Substitutions in a minibinder for a Halomonas YjbF family lipoprotein

The target is a YjbF family lipoprotein from Halomonas, or possibly one domain of it: MTLRRHHATTTPKESQGRRKAVLLRCRLLTALLTGTLLAGCTSGGGFTAMGATLVAPWRAPDPADRAEALPYASLSVDTLGNEALLVMAYQAGKNGRDTFWQAADFATLQLRDGRPVVTAGFEASLLGSWQEPLAAPERYRLHAHWRDDDGREHRDVALARLECDAPRPVELPLMSKPLERCTERLHWQGGARSTNVLWRAPDTGRLWAGEVALWPDGQRLAWQVARPWPRENAPVPAP

The starting design is a 68-residue minibinder: MELPPWLDYGNLSLSEKLKSVEEFIKFLKQYKKEIESEEEREDYERFLKRYEKWKEYLKEQIKEEEKK

Predicted structure:
């Protein structure tokens, strides 16, 4: 398991030699850059419509090309106006339910059963998220704990309703996979409403892609699995 | 000491790499309370120790750059 690469530091803005060295190493290993972009697509049309919206102001290399160049499990992430390819740094928990992903420059993400539950490397952070089951399988309470740009921590709870379509082939960066498109509607106790899209594997219950608000009226994050890993088909543990 | 290969992917300074490593260590430490088995604990501790070594390596590299 290998997690980080060199980036030569000079305090001056002029780092020509380091940039050339980094560029040579990037030809062997693909690097990702991030910034800020608002993602607005919540309607039907699937993952492709969301991806097209996210590339409009700036065109990055095709995620598939980047993922093919990296021999590691990888995740394509779009948030705050940027697209990044994250590498799986660690996997833990029952059936590998917790996966930990890291970008070259800042973003760190923990997924649980494929859902973002912790983020780091942004001005605001998701500190935790978890589901409390209710009587019906498509209804639950979603808890969110986050730290805002001012460092203040917040908590809220949403009543969630999940509606999933029949599985259909979905084009991911390196493969096609049958996934259920699920619409998640959240009514937060604080008054906000969120609509999320989740792409769930019907055989395991694991999410392979999605777009969510990380907290009420919060940062939206879209992700999709690019290069899978050996335990990606392990069943999601029972609640 | 060799760093993880993906730290070479971007145009990160040594300071930015150190920050990324430090943030991941902090991030991983939040998970410690979720560990339920001794086998998982040993794996976690081994992984965390490796990250701590990378952190120290980056600090030394920054110090050497400042001597220039």
């Amino acid at each position: 398991m290998t997690l980080r690469r060199h980036h030569a530091t000079t305090t001056p803005k002029e780092s020509q030699g380091r940039r050339k060295a980094v560029l040579l190493r990037c030809r062997l290993l693909t690097a990702l850059l991030t910034g800020t972009l608002l993602a607005g697509c919540t309607s039907g049309g699937g993952f492709t419509a969301m991806g097209a919206t996210l590339v409009a102001p700036w065109r990055a290399p095709d995620p598939a090309d980047r993922a093919e160049a990296l021999p590691y499990a990888s995740l394509s992430v779009d948030t705050l106006g940027n697209e990044a390819l994250l590498v799986m740094a660690y996997q833990a928990g029952k059936n590998g339910r917790d996966t930990f992903w890291q970008a070259a420059d800042f973003a760190t993400l923990q997924l649980r059963d494929g859902r973002p539950v912790v983020t780091a490397g942004f001005e605001a952070s998701l500190l935790g998220s978890w589901q409390e089951p209710l009587a019906a399988p498509e209804r639950y309470r979603l808890h969110a704990h986050w730290r805002d740009d001012d460092g203040r921590e917040h908590r809220d709870v949403a009543l969630a309703r999940l509606e999933c379509d029949a599985p259909r082939p979905v084009e991911l960066p390196l493969m096609s996979k049958p996934l259920e498109r699920c619409t998640e509607r959240l009514h937060w106790q604080g008054g906000a409403r969120s609509t999320n899209v989740l792409w769930r594997a019907p055989d395991t219950g694991r999410l392979w892609a999605g777009e969510v608000a990380l907290w009420p009226d919060g940062q939206r994050l879209a992700w999709q699995v690019a290069r899978p890993w050996p335990r990606e088909n392990a069943p999601v543990p029972a609640p | 000491m060799e760093l993880p290969p993906w730290l070479d992917y971007g145009n990160l300074s040594l300071s930015e790499k150190l920050k990324s490593v430090e943030e991941f260590i902090k991030f991983l430490k939040q998970y410690k309370k979720e560990i339920e088995s001794e086998e998982e604990r040993e794996d976690y501790e081994r992984f965390l120790k490796r990250y701590e070594k990378w952190k120290e390596y980056l600090k030394e590299q920054i110090k050497e750059e400042e001597k220039k």

All the structures and outcomes here are model predictions, and none has been checked by experiment.

1. What happens when P5M and D8E are made in the loop near the binder's N-terminus? The starting design has no reliable placement on the target, so neither P5 nor D8 has a known partner. The candidate ranks lower, and its own placement is just as uncertain. Methionine frees a backbone that proline restrains, and glutamate lengthens an acidic side chain, but there are no contacts to explain the result.

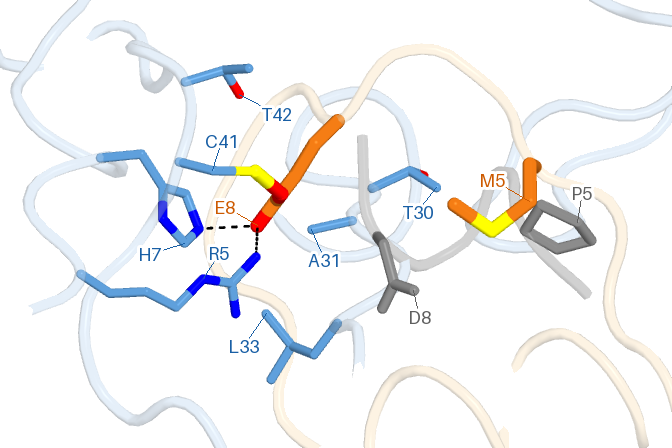
Binder substitutions P5M and D8E near target residues including R5, H7 and L33, with old side chains in gray, new ones in orange and the target's residues in blue. The close-ups each come from a single predicted structure, whose polar contacts are dashed; some don't hold up in repeat predictions, and the text doesn't count them.

2. How does the binder respond to F24L in its first helix and F47L in its second? Neither phenylalanine can be assigned a target contact. The pair is predicted to be damaging, and no dependable binding mode emerges. Leucine is hydrophobic but lacks a broad, flat ring, so packing may suffer at either site.

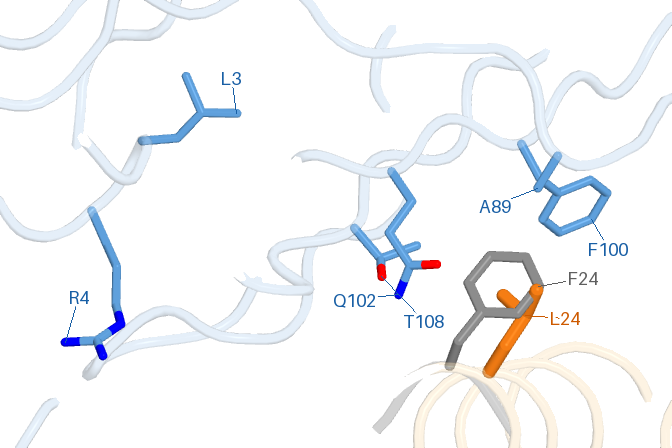
Binder substitution F24L, shown with target residues including A89, F100, Q102 and T108.

3. What if F24 becomes methionine, with W6F in the loop? The partners of both original rings are unknown. W6F and F24M together are predicted to be tolerated, ranking about level with the start, which remains the best design so far. The placement stays unresolved. Both positions remain hydrophobic, which may be why little changes.

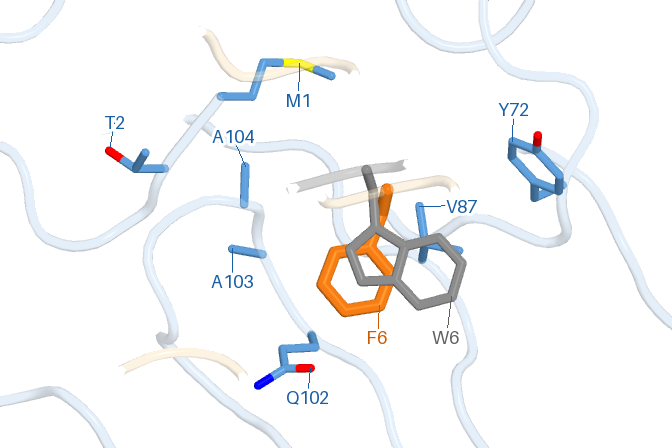
Binder substitution W6F, shown with target residues including Y72, V87, Q102 and A104.

4. What comes of P5V in the loop and F27W in the first helix? Neither P5 nor F27 has an established contact. This candidate ranks lower than the start and also lacks a trustworthy position on the target. The cost could lie in the lost proline or the larger ring.

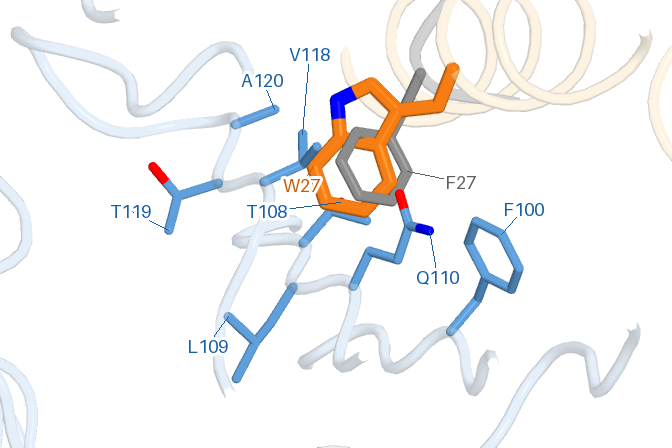
Binder substitution F27W, shown with target residues including F100, T108, V118 and A120.

5. How do two polar loop substitutions, L7H and Y9N, fare? What the leucine and tyrosine touch cannot be said. The candidate is predicted to bind more weakly, again without a clear binding mode. Both substitutions remove hydrophobic surface, a plausible cause that the structure cannot confirm.

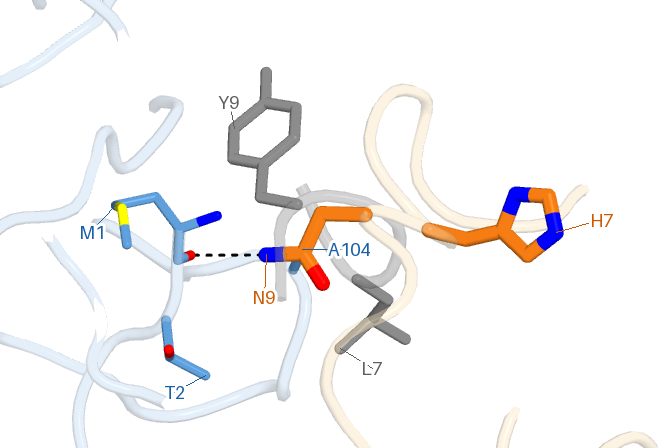
Binder substitutions Y9N and L7H with target M1, T2 and A104, the old binder superimposed on the new pose.

6. What is the effect of P5K in the loop with Y31I in the first helix? Neither original residue has a defined partner. The combination is predicted to be damaging, and the complex remains uncertain. All three replacements of P5 have now ranked lower, but each had a companion substitution, here one that removes an aromatic ring and its hydroxyl.

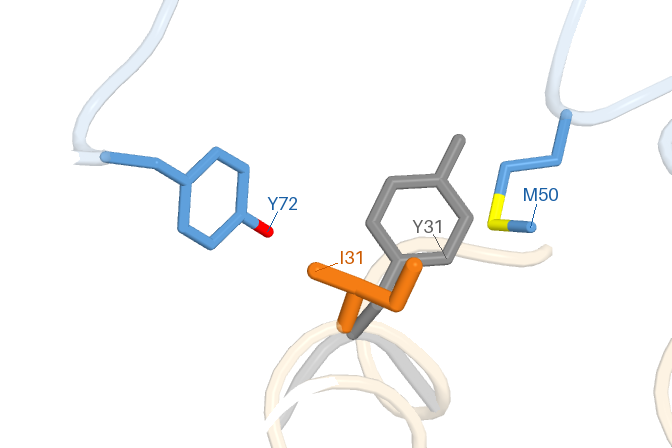
Binder substitution Y31I with target M50 and Y72, the old binder superimposed on the new pose.

7. What if W6F is paired with F47L? The reference is still the starting design, with no assignable contacts for W6 or F47. The candidate ranks lower and finds no reliable placement. Since W6F was tolerated alongside F24M, suspicion falls on F47L, though it has not been tested alone.

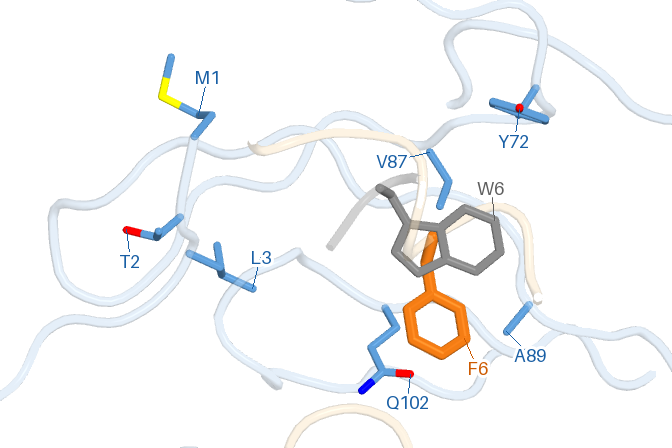
Binder substitution W6F, shown with target residues including Y72, V87, A89 and Q102.

8. What does added bulk do, with G10H in the loop and F24W in the first helix? Neither G10 nor F24 can be matched to a target residue. The predicted binding is weaker, and the binder's position is still unsettled. Losing glycine's flexibility or crowding the helix could each be responsible.

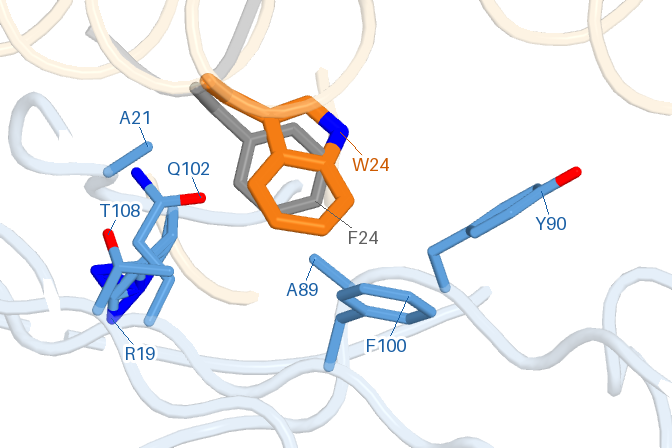
Binder substitution F24W with target residues including A89, Y90, F100 and Q102, the old binder superimposed on the new pose.

9. How does F47L behave alongside L7E, which puts a charge in the loop? The contacts of L7 and F47 are undetermined. The candidate ranks lower, with no credible binding mode. Every pairing that includes F47L has now lost ground, as have both that make position 7 polar, hinting that the original side chains are useful.

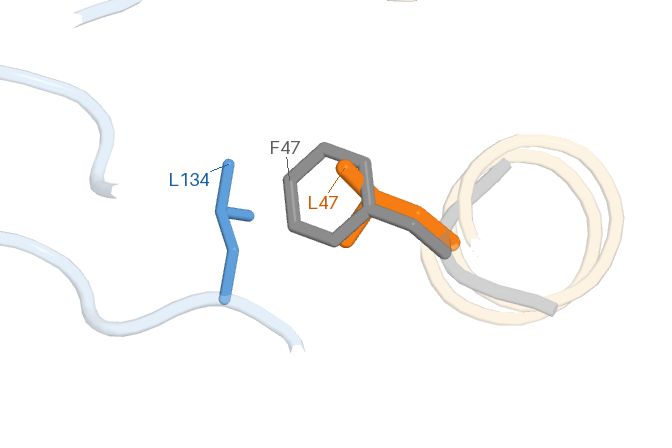
Binder substitution F47L with target L134, the old binder superimposed on the new pose.

10. What follows from replacing two acidic residues, with D8Q in the loop and E23I in the first helix? Neither has a known partner in the starting design. The pair is predicted to be advantageous, and this candidate becomes the best design so far. The binder now takes a definite position, with I23 resting against F106 in a target loop, while Q8 makes no lasting contact. Isoleucine probably suits that aromatic ring better than a carboxylate that prefers water, although D8Q may contribute indirectly.

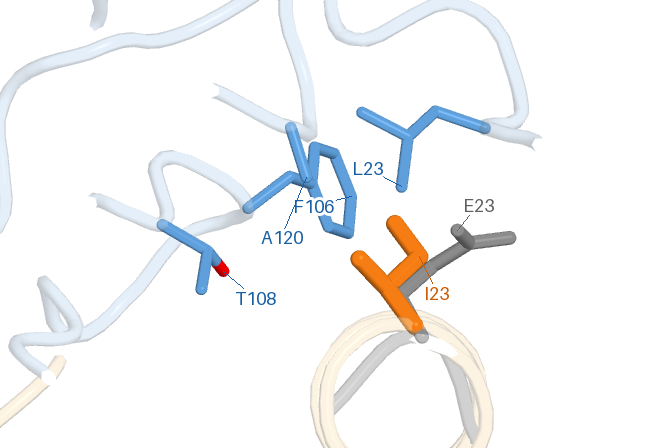
Binder substitution E23I with target L23, F106, T108 and A120, the old binder superimposed on the new pose.

11. Starting from this new design, what do I23E and K33P do to the first helix? I23 lies against the target's F106, and K33 has no consistent target contact. The candidate is predicted to bind more weakly, so I23 and K33 stay. The defined placement disappears even though Q8 is still present. That fits a need for a hydrophobic residue at 23, but proline can disrupt a helix and might account for the loss by itself.

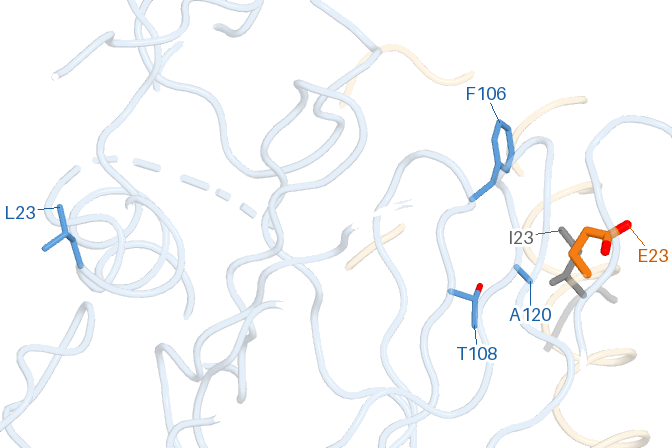
Binder substitution I23E, shown with target L23, F106, T108 and A120.

12. What about W6A in the loop and E16Q in the first helix? W6 presses against the target's V87, A89 and Q102 and hydrogen-bonds to Q102, while E16 touches the target's F106. The candidate ranks higher and becomes the best design so far. A6 still meets V87 and Q102, but the A89 contact and the hydrogen bond are gone, as is a backbone hydrogen bond between the binder's S20 and Q102. Q16 stays against F106. These losses do not explain the gain. Perhaps a neutral amide sits more comfortably beside the ring, or the loop settles more easily without tryptophan.

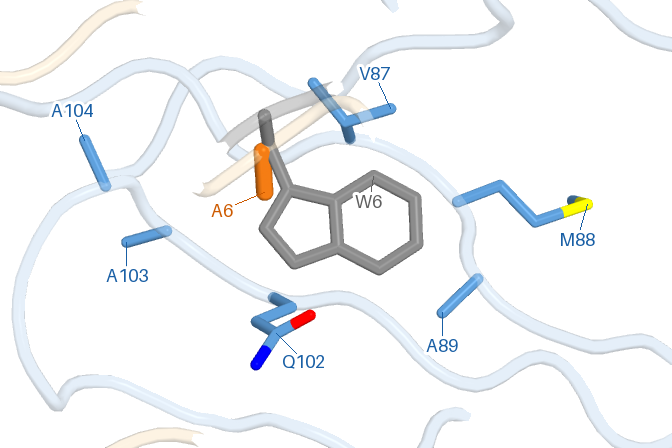
Binder substitution W6A, shown with target residues including V87, A89, Q102 and A104.

13. How do F27M and Q30N affect the first helix? F27 covers a broad patch of the target, made of F100, T108, L109, Q110, V118, T119 and A120, whereas Q30 only grazes the target's V118 and L127. The pair is predicted to be advantageous, and both substitutions join the best design so far. M27 keeps that patch except for A120, N30 brushes the same residues as before, and the binder's Y44 stops packing against the target's Y90. Flexible methionine may follow the strand surface better than a rigid ring, but its effect cannot be separated from that of Q30N.

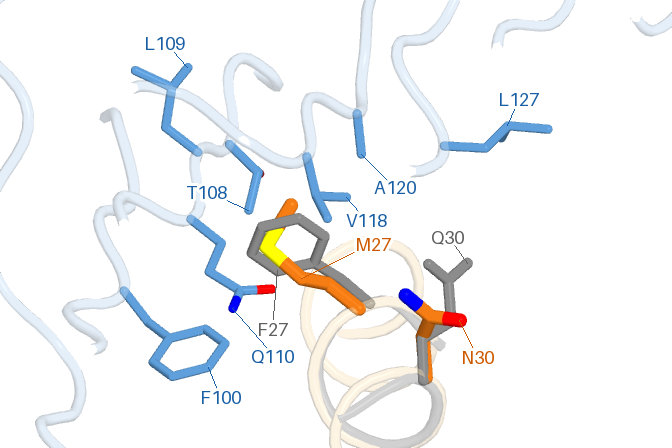
Binder substitutions F27M and Q30N, shown with target residues including F100, T108, V118 and L127.

14. What results from G10I in the loop and Y51W in the second helix? G10 has no persistent target contact, and Y51 hydrogen-bonds to the target's Q102. The candidate is predicted to bind more weakly and is set aside. I10 reaches the target's A104, and W51 leans on Q102 without the hydrogen bond. Meanwhile the binder's L12 loses the target's A104 and D105, and its F24 loses Q102. The larger side chains seem to displace existing contacts, and tryptophan lacks the hydroxyl that probably engaged Q102.

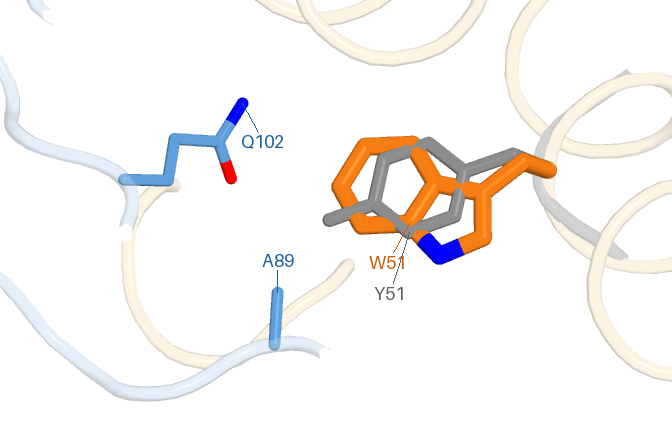
Binder substitution Y51W, shown with target A89 and Q102.

15. What if G10I is instead combined with F47E in the second helix? G10 again has no stable partner, while F47 sits against the target's A89 and Y90. The pair is predicted to be damaging and is not kept. I10 meets A104 once more, and E47 retains only Y90. The binder's L12 loses the target's D105, and the hydrogen bonds from its S20 to the D105 backbone and from its Y51 to Q102 disappear. A carboxylate is probably a poor match for this largely nonpolar spot. L12 also suffers in both G10I candidates, suggesting that isoleucine disturbs the loop.

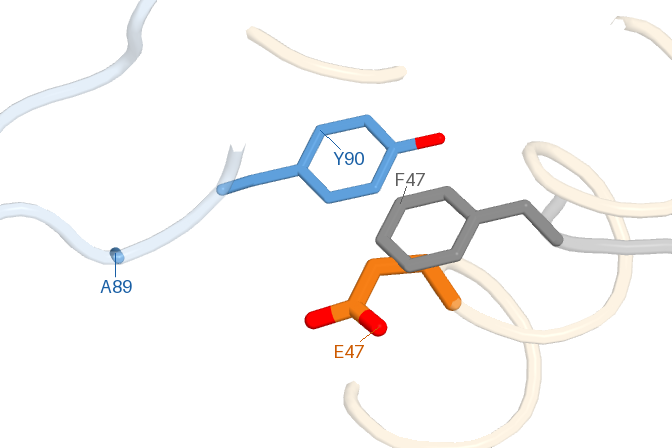
Binder substitution F47E, shown with target A89 and Y90.

The best design overall is candidate 13, which carries W6A, D8Q, E16Q, E23I, F27M and Q30N. It ranks far higher than the start and has a confidently predicted interface. Its sequence is: MELPPALQYGNLSLSQKLKSVEIFIKMLKNYKKEIESEEEREDYERFLKRYEKWKEYLKEQIKEEEKK

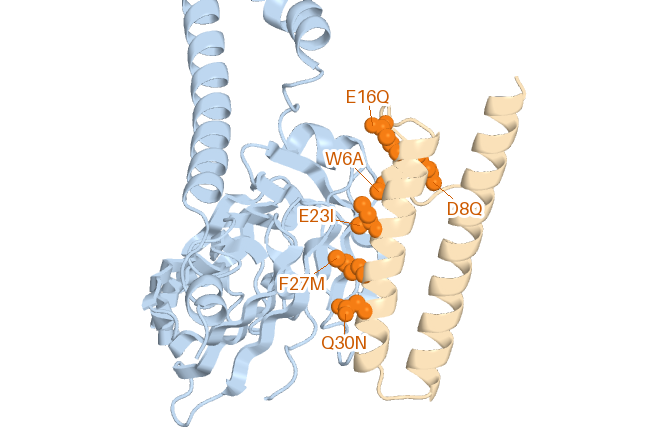
The whole final complex, with the target in pale blue, the binder in pale orange and the side chains that differ from the start as orange spheres.

For this target, the predictions favor a helix that lays hydrophobic side chains across the strands and the neighboring F106 loop. The binder's I23 meets the target's F106 and A120, F24 meets A89, F100, Q102 and T108, and M27 spans the patch from F100 to T119. The binder's L28 and F47 both rest on the target's Y90, with F47 also covering A89. In the binder's loop, P5, L7, Y9 and L12 add contacts with the target's Y72, A104, L70 and D105, and a small alanine is enough at position 6.

Polar groups complete the modelled interface. The binder's S20 and Y51 hydrogen-bond to the target's Q102, and S20 also bonds to the D105 backbone. The binder's Y31 bonds to the target's D98 while packing against A92 and F100, its D43 and Y44 backbone bond to Y90, and its E34 forms a salt bridge with R112.

The predictions lean toward uncharged residues at binder positions 16 and 23 beside F106, and toward keeping G10, F47 and Y51. They lean against polar replacements of L7, acid at 47, tryptophan at 24, 27 or 51, and proline within the first helix. Because every substitution was tested in a pair, and many without a reliable binding mode, each of these preferences remains an inference.